# Shaping a nanobody against UPF0125 protein KDG44_14005

The starting design is a 123-residue nanobody whose target is UPF0125 protein KDG44_14005 from Pseudomonadota.

Target: MRIQVELAWSPRAGEVQLLTLTLPQGATIADAIAKAVARGVWDSPPELAPAVWGRARDASHPLRDGDRLELLRPLAADPMEARRRRHRGARQAKK

Starting design: QVQLVESGGGLVQAGGSLRLSCAASGFTSSIILGGWYRQAPGKEREFVAAIIMSGGTTYYADSVKGRFTISRDNAKNTVYLQMNSLKPEDTAVYYCAVLVYSPERPYWVSFYWGQGTQVTVSS

The predicted pose of the binder on its target:
Amino acid sequence: MRIQVELAWSPRAGEVQLLTLTLPQGATIADAIAKAVARGVWDSPPELAPAVWGRARDASHPLRDGDRLELLRPLAADPMEARRRRHRGARQAKK
Amino acid sequence: QVQLVESGGGLVQAGGSLRLSCAASGFTSSIILGGWYRQAPGKEREFVAAIIMSGGTTYYADSVKGRFTISRDNAKNTVYLQMNSLKPEDTAVYYCAVLVYSPERPYWVSFYWGQGTQVTVSS
């Protein structure tokens, strides 16, 4: 049995692309990410927040037929604030 | 600190085989997905193969299907790429990548990249 999941992802700020993924029944968000990576979707973004119907879910969350999966990176209203946050985060991650 | 150590690259004649390894350490959560990418001189980095660490499901670029096999050892946090029937077109720097949970944000995931290992296939 197969399921279809709509993937929305943002390759650039202000841009959303839609992709329909066909996955086996019981597939998780991790399976969807792997399929998206296989298509070259991930060559740019370093961090992503998976969500199903707008609710944050971890990568082991099971998907259902007709689910909308969002793989979006953080968007900031202020580019300088986003830059400051990434700088602080990178420094702390190196500790 | 997340560290990826790639090994197994080198020079091989066309038709030969190599096995790449990528050992991952320095993280607080399980690897979700491991993968290999490559970049040939003058070209963009391209996808080669990926594996879901928990279930072992694999994905391949069309150009390597039937010749390359990705596998993993969850106990060692290691991902492997067996490369058979190598062609000069496979010459590239091969980069390991892993997807792990971000340490600072719940549910967020991050990619980490290795430094790369050179694979050269002579005709």
């Amino acid at each position: 049995m197969r399921i279809q999941v709509e993937l929305a992802w943002s390759p650039r700020a202000g841009e959303v692309q839609l992709l329909t993924l066909t996955l086996p029944q019981g597939a998780t968000i991790a399976d969807a990410i792997a399929k998206a990576v296989a298509r070259g979707v991930w060559d740019s973004p370093p961090e992503l927040a998976p969500a199903v119907w707008g609710r944050a879910r971890d990568a082991s969350h099971p998907l259902r037929d007709g689910d909308r999966l969002e793989l979006l990176r953080p968007l900031a209203a202020d580019p300088m604030e986003a830059r400051r946050r990434r700088h602080r985060g990178a420094r702390q991650a190196k500790k | 600190q997340v560290q990826l150590v790639e090994s197994g690259g080198g020079l091989v004649q066309a038709g030969g085989s190599l096995r790449l390894s990528c050992a991952a350490s320095g993280f607080t959560s399980s690897i979700i997905l491991g993968g290999w990418y490559r970049q040939a001189p003058g070209k963009e980095r391209e996808f080669v193969a990926a594996i879901i660490m928990s279930g072992g499901t694999t994905y391949y670029a069309d150009s390597v299907k039937g010749r390359f096999t990705i596998s993993r050892d969850n106990a060692k946090n290691t991902v492997y790429l067996q490369m058979n029937s190598l062609k000069p077109e496979d010459t590239a720097v091969y980069y390991c990548a892993v997807l792990v949970y971000s340490p600072e944000r719940p549910y967020w995931v991050s990619f980490y990249w290795g430094q790369g290992t050179q694979v050269t296939v002579s005709s």

Numbering runs sequentially along each chain, not by an antibody scheme. The nanobody's CDR1, CDR2 and framework cover the target helix around Ala30 to Ala38. CDR3 reaches the target loops around Glu47 and Asp58, and binder Val109 pairs its backbone with target Leu48.

All structures and binding outcomes here are computer predictions, not measurements. Each mutant carries swaps in the binder and is compared with the working design, the best so far.

## Isoleucine 32 to threonine, phenylalanine 111 to leucine

Problem: Ile32 touches target Ala59; Phe111 meets target Val37 and Trp42. These swaps would impair predicted recognition. True?

Solution: True, severely. No reliable pose emerges. Both swaps remove nonpolar surface, but neither can be singled out.

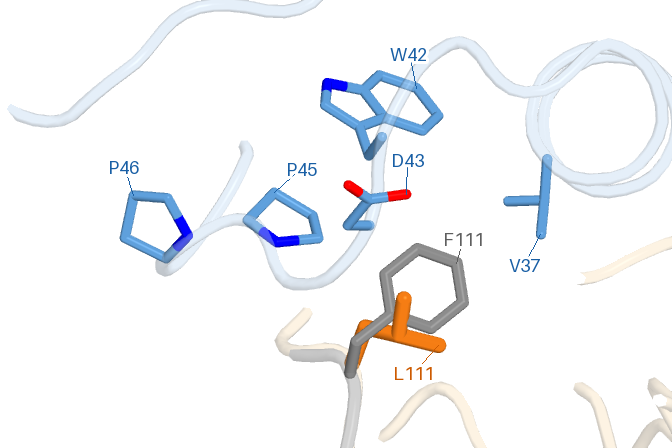
Phenylalanine 111 to leucine near target Val37 and Trp42, with old side chains gray, new orange and target residues blue. Here and below, any dashes link polar atoms that lie close in one sampled model; the text follows the consensus of the predictions, so the two can differ.

## Tyrosine 59 to tryptophan, leucine 99 to isoleucine, glutamate 104 to tyrosine

Problem: Tyr59 meets target Ala34 and Lys35, Leu99 target Ile33, and Glu104 nothing steadily. Would this mutant be predicted to bind less well?

Solution: Yes, less well. Trp59 trades target Lys35 for Asp31, and Ile99 only grazes the helix, suggesting a poorer fit there.

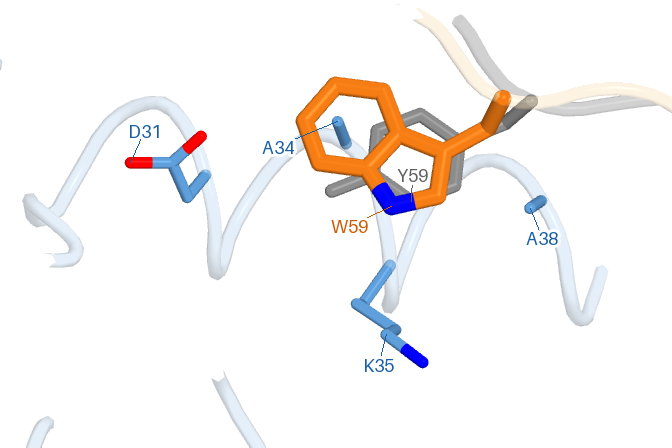
Tyrosine 59 to tryptophan near target Asp31, Ala34 and Lys35.

## Tyrosine 59 to glutamine, tyrosine 107 to arginine, valine 109 to phenylalanine

Problem: These positions touch, respectively, the target's helix, its Ala56 to Asp58 stretch and its Leu48. What happens to predicted affinity?

Solution: It falls sharply. With no dependable pose, contacts cannot explain why.

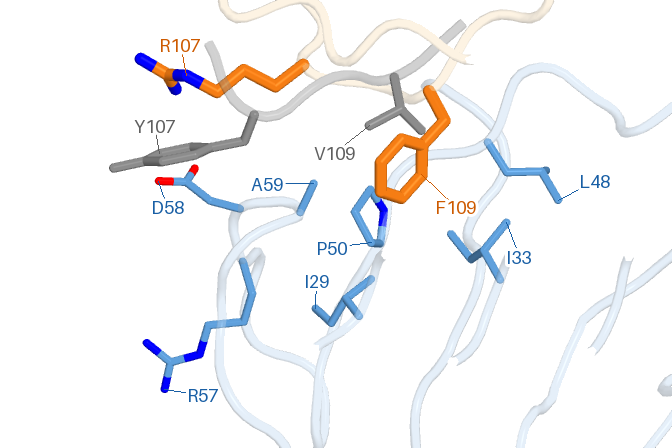
Valine 109 to phenylalanine and tyrosine 107 to arginine near target Leu48 and Arg57.

## Tyrosine 59 to phenylalanine, serine 102 to isoleucine, phenylalanine 111 to aspartate

Problem: Tyr59 lies on the target helix, Ser102 hydrogen-bonds target Glu47, and Phe111 touches target Val37. Assuming these swaps, is binding predicted to drop?

Solution: Yes, steeply, and the pose is uncertain. Placing a charge against a nonpolar patch is one plausible cause.

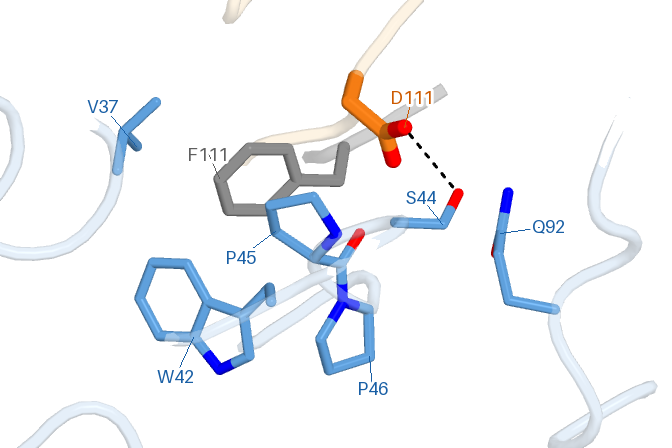
Phenylalanine 111 to aspartate near target Val37 and Trp42.

## Tyrosine 59 to glycine, tyrosine 107 to valine, phenylalanine 111 to leucine

Problem: These rings contact target Ala34, Arg57 and Val37, respectively. Replacing them would impair predicted recognition. True?

Solution: True, greatly. No convincing pose forms, perhaps because three contact surfaces shrink together.

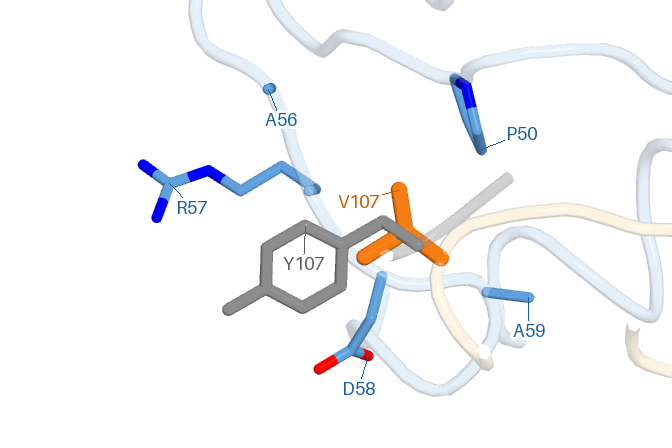
Tyrosine 107 to valine near target Ala56, Arg57 and Asp58.

## Leucine 33 to tyrosine, tryptophan 108 to phenylalanine, phenylalanine 111 to tyrosine

Problem: Leu33 touches target Ala34, Trp108 target Glu47 to Ala49 plus Arg73 and Pro74, and Phe111 target Val37 and Trp42. Would modelled binding be weaker?

Solution: Yes, weaker. Phe108 loses target Arg73, and Tyr111 exchanges target Trp42 for Pro45. Binder Tyr101 and Tyr107 lose interactions with target Asp58, which may contribute.

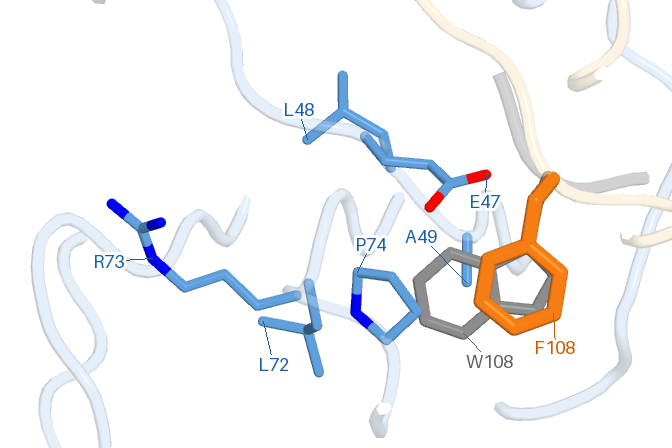
Tryptophan 108 to phenylalanine near target Glu47, Arg73 and Pro74.

## Tyrosine 59 to phenylalanine, tyrosine 101 to phenylalanine

Problem: Tyr59 rests on target Ala34 and Lys35; Tyr101 hydrogen-bonds target Asp58. What does removing both hydroxyls do to predicted affinity?

Solution: It lowers it. Phe59 shifts toward target Ala38, and Phe101 keeps only target Ala59. The lost hydrogen bond, with nothing replacing it, is a likely cost.

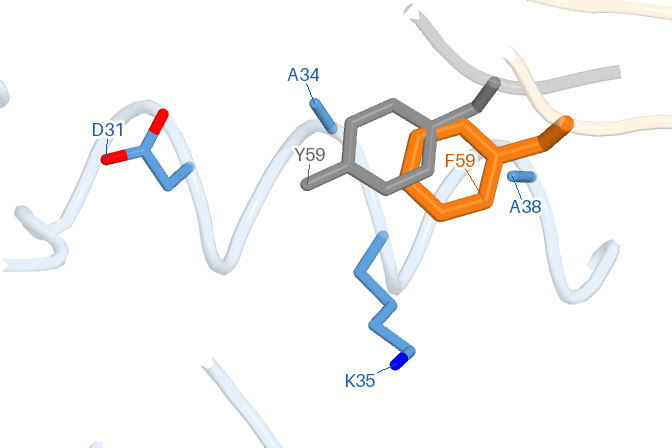
Tyrosine 59 to phenylalanine near target Lys35 and Ala38.

## Isoleucine 52 to valine, phenylalanine 111 to methionine

Problem: Ile52 touches target Ala30 and Asp31; Phe111 meets target Val37 and Trp42. With these swaps, is binding predicted to drop?

Solution: No, it is predicted to rise, and this becomes the working design. Val52 keeps both partners, while Met111 moves to target Pro45. Flexible methionine may settle well there, though either swap could be responsible.

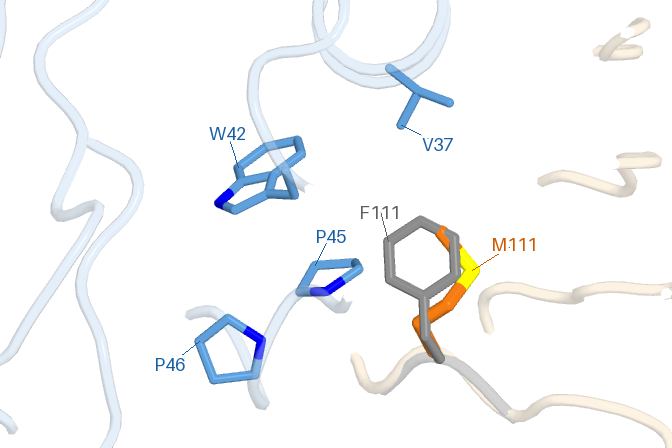
Phenylalanine 111 to methionine near target Val37, Trp42 and Pro45.

## Tyrosine 59 to phenylalanine, serine 102 to phenylalanine, valine 109 to isoleucine

Problem: Tyr59 touches the target helix, Ser102 initially bonds target Glu47, and Val109 pairs with target Leu48. This mutant would have impaired predicted recognition. True?

Solution: True, by a wide margin. Ile109 keeps the pairing, but Phe102 finds no lasting partner. Binder Leu99 and Tyr101 also lose contacts, suggesting a disturbed CDR3.

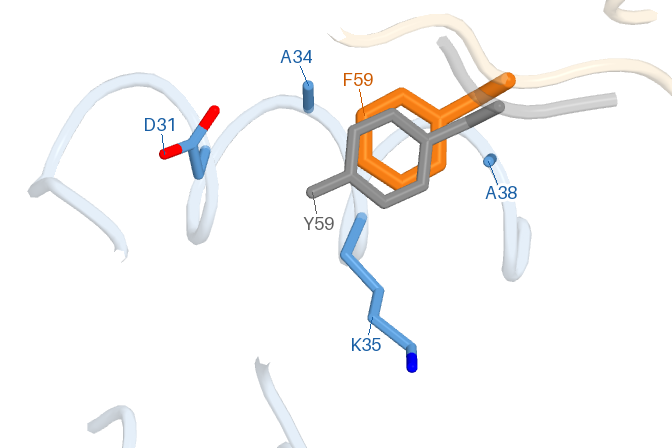
Tyrosine 59 to phenylalanine near target Ala34, Lys35 and Ala38.

## Tryptophan 108 to isoleucine

Problem: Trp108 spans target Glu47, Leu48, Ala49, Arg73 and Pro74. Would this mutant be expected to bind less well?

Solution: No, better, so the swap is carried forward. Ile108 retains target Glu47, Ala49 and Pro74, and binder Ser110 regains its starting hydrogen bond to Glu47. A smaller side chain may let the loop seat better.

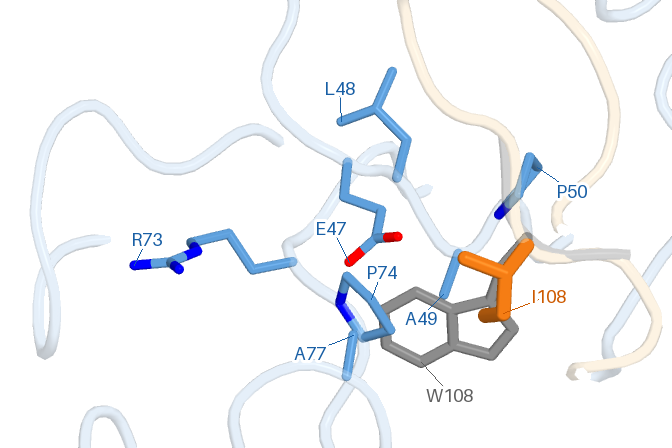
Tryptophan 108 to isoleucine near target Glu47, Ala49 and Pro74.

## Isoleucine 32 to lysine, valine 52 to leucine

Problem: Ile32 now touches target Ala30 and Ala59; Val52 meets target Ala30 and Asp31. How does predicted affinity respond?

Solution: It plunges, leaving no trustworthy pose. Charged lysine may suit those two alanines poorly.

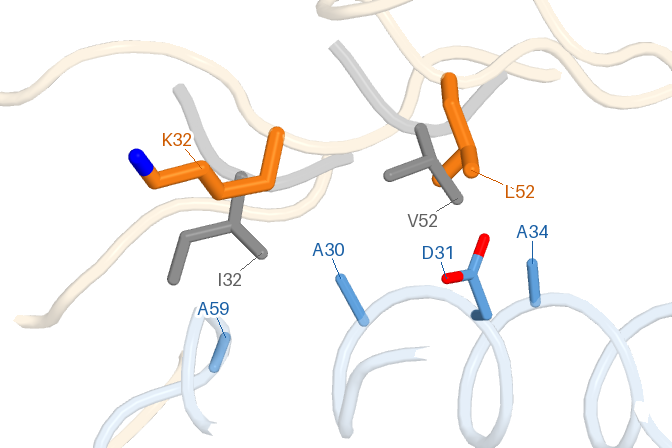
Valine 52 to leucine and isoleucine 32 to lysine near target Ala30 and Ala59.

## Isoleucine 32 to threonine, valine 52 to leucine, tyrosine 107 to lysine

Problem: Ile32 and Val52 share target Ala30; Tyr107 covers target Ala56 to Asp58. Assuming these swaps, is binding predicted to drop?

Solution: Yes, heavily. The pose shifts, Thr32 only brushes its partners, and both Lys107 contact and the binder Tyr101 hydrogen bond are missing at target Asp58. These losses may add up.

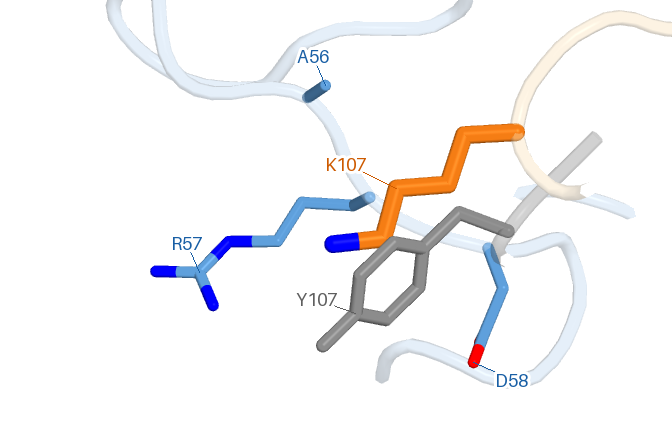
Tyrosine 107 to lysine near target Ala56, Arg57 and Asp58.

## Leucine 33 to phenylalanine, tyrosine 107 to lysine

Problem: Leu33 touches target Ala30, Ile33 and Ala34; Tyr107 lies along target Ala56 to Asp58. These swaps would impair predicted recognition. True?

Solution: True. Phe33 loses target Ala30, Lys107 keeps only target Ala56, and binder Tyr101 loses its bond to target Asp58. Target Arg57 may discourage a nearby positive charge.

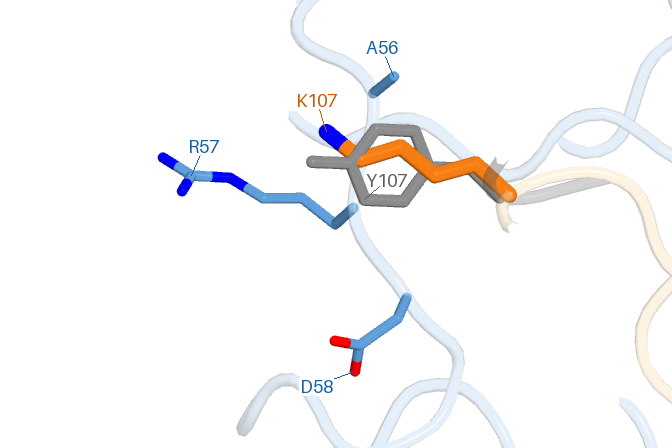
Tyrosine 107 to lysine beside target Ala56 to Asp58.

## Arginine 105 to glutamate, tyrosine 107 to asparagine, valine 109 to histidine

Problem: Arg105 forms a salt bridge with target Glu47, Tyr107 covers target Ala56 to Asp58, and Val109 pairs with target Leu48. Would modelled binding be weaker?

Solution: Yes, much weaker. Glu105 bridges to target Arg85 but sits near like-charged Glu81, and Asn107 makes only glancing contact. His109 reaches target Pro50 and Ala59, while binder Tyr101 loses two hydrogen bonds. The charge reversal is a plausible contributor.

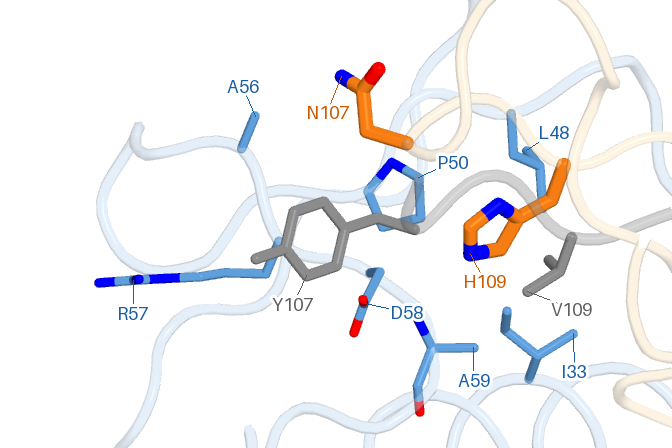
Valine 109 to histidine and tyrosine 107 to asparagine near target Pro50 and Ala59.

## Threonine 57 to serine, valine 109 to tyrosine, methionine 111 to tryptophan

Problem: Thr57 grazes target Asp31, Val109 pairs with target Leu48, and Met111 touches target Pro45. What happens to predicted affinity?

Solution: It rises, giving a new working design. Ser57 hydrogen-bonds target Asp31. Tyr109 keeps the pairing, covers target Pro50, Asp58 and Ala59, and bonds to the Ala59 backbone, apparently taking over from binder Tyr101. Trp111 spans target Val37, Pro45 and Pro46, bonding to the Pro46 backbone. Both rings combine packing with a hydrogen bond, which probably helps, but no swap is isolated.

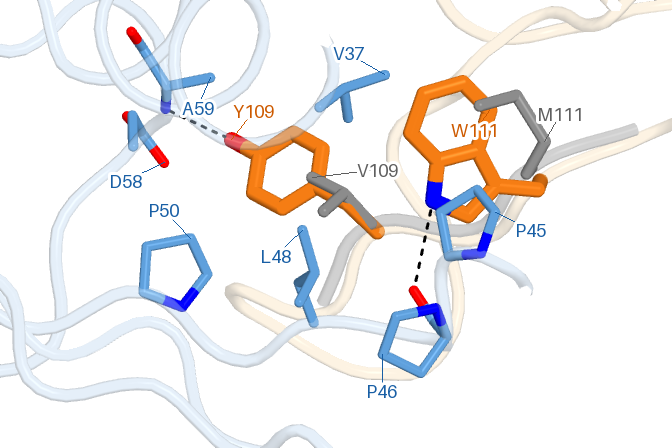
Valine 109 to tyrosine and methionine 111 to tryptophan near target Pro45, Pro46 and Ala59.

## Tyrosine 59 to phenylalanine

Problem: Tyr59 now hydrogen-bonds target Asp31 while resting on Ala34 and Lys35. With this swap, is binding predicted to drop?

Solution: No, it stays about level, and the working design stands. Phe59 loses the bond but adds target Ala38, so the hydroxyl seems dispensable here.

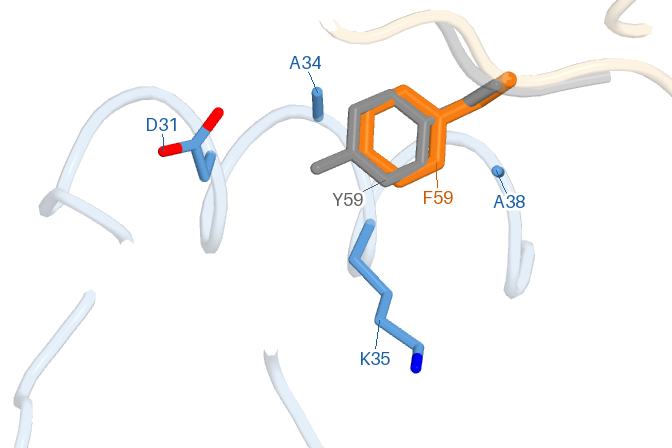
Tyrosine 59 to phenylalanine near target Asp31 and Ala38.

## Isoleucine 32 to alanine, valine 100 to arginine, tyrosine 107 to glycine

Problem: Ile32 touches target Ala30 and Ala59, Val100 nothing steadily, and Tyr107 target Ala56 to Asp58. These swaps would impair predicted recognition. True?

Solution: Not true; it holds roughly steady, and the working design stays. Ala32 and Gly107 make only faint contact, and Arg100 none that lasts. Neither lost side chain appears essential in this combination.

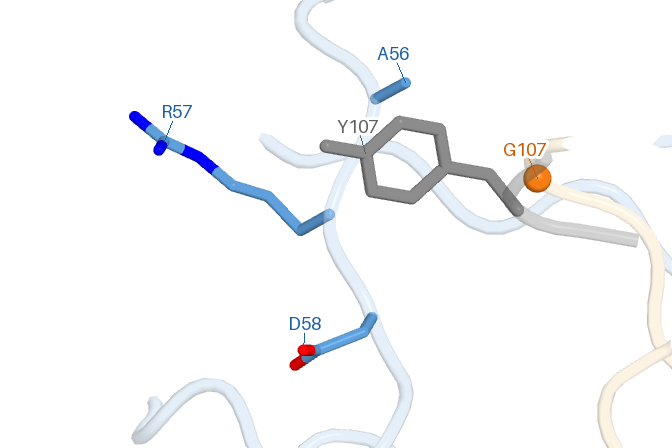
Tyrosine 107 to glycine near target Ala56, Arg57 and Asp58.

## Valine 52 to threonine, tyrosine 107 to phenylalanine, tyrosine 109 to glycine

Problem: Val52 meets target Ala30 and Asp31, Tyr107 target Ala56 to Asp58, and Tyr109 target Leu48, Pro50, Asp58 and Ala59. Would modelled binding be weaker?

Solution: Yes, weaker. Thr52 keeps its partners, Phe107 loses target Asp58, and Gly109 retains only the backbone pairing. Binder Tyr101 returns to target Asp58 and Ala59 but seemingly cannot compensate.

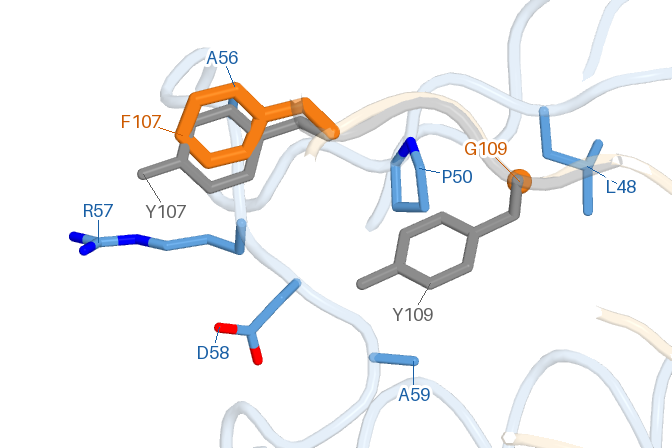
Tyrosine 107 to phenylalanine and tyrosine 109 to glycine near target Pro50, Asp58 and Ala59.

## Leucine 33 to methionine, leucine 99 to isoleucine, tyrosine 107 to lysine

Problem: Both leucines touch target Ile33, and Tyr107 covers target Ala56 to Asp58. How does predicted affinity respond?

Solution: It falls. Met33 adds target Val37, but Ile99 loosens, Lys107 misses target Asp58, and binder Trp113 leaves target Pro45. The losses probably outweigh the gain.

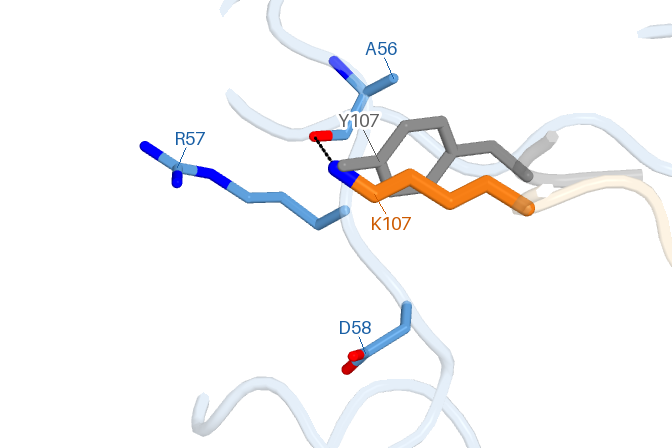
Tyrosine 107 to lysine near target Ala56 to Asp58, with the old binder laid onto the new pose.

## What this target wants

The best design carries Val52, Ser57, Ile108, Tyr109 and Trp111. It is predicted to bind far better than the start, with a confidently modelled interface.

Final design: QVQLVESGGGLVQAGGSLRLSCAASGFTSSIILGGWYRQAPGKEREFVAAIVMSGGSTYYADSVKGRFTISRDNAKNTVYLQMNSLKPEDTAVYYCAVLVYSPERPYIYSWYWGQGTQVTVSS

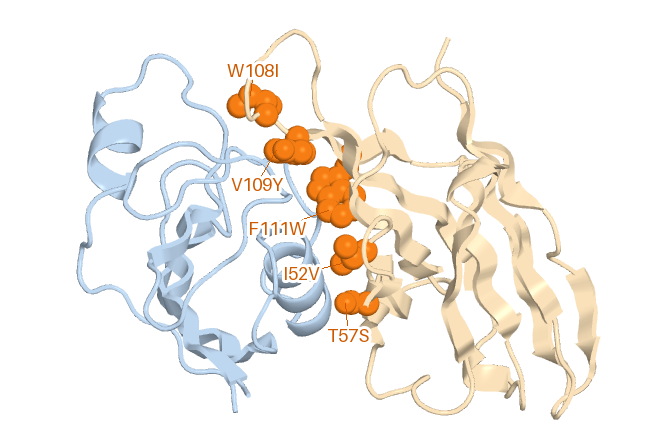
The final complex, target pale blue and binder pale orange, with changed side chains as orange spheres.

Against the target helix, the predictions favor nonpolar binder residues Leu33, Val52 and Leu99, a tyrosine or phenylalanine at 59, and small, polar Ser57 facing target Asp31.

In CDR3, they favor compact isoleucine over tryptophan at 108, with Arg105 and Ser110 engaging target Glu47. Tyr109 and Trp111 supply rings that cover target prolines and hydrogen-bond to the target backbone.

They disfavor mutants with lysine or threonine at binder position 32, a bulky nonpolar residue at 102, a negative charge at 105 or 111, or a positive charge at 107. Those swaps all come in combinations, so their individual costs remain uncertain.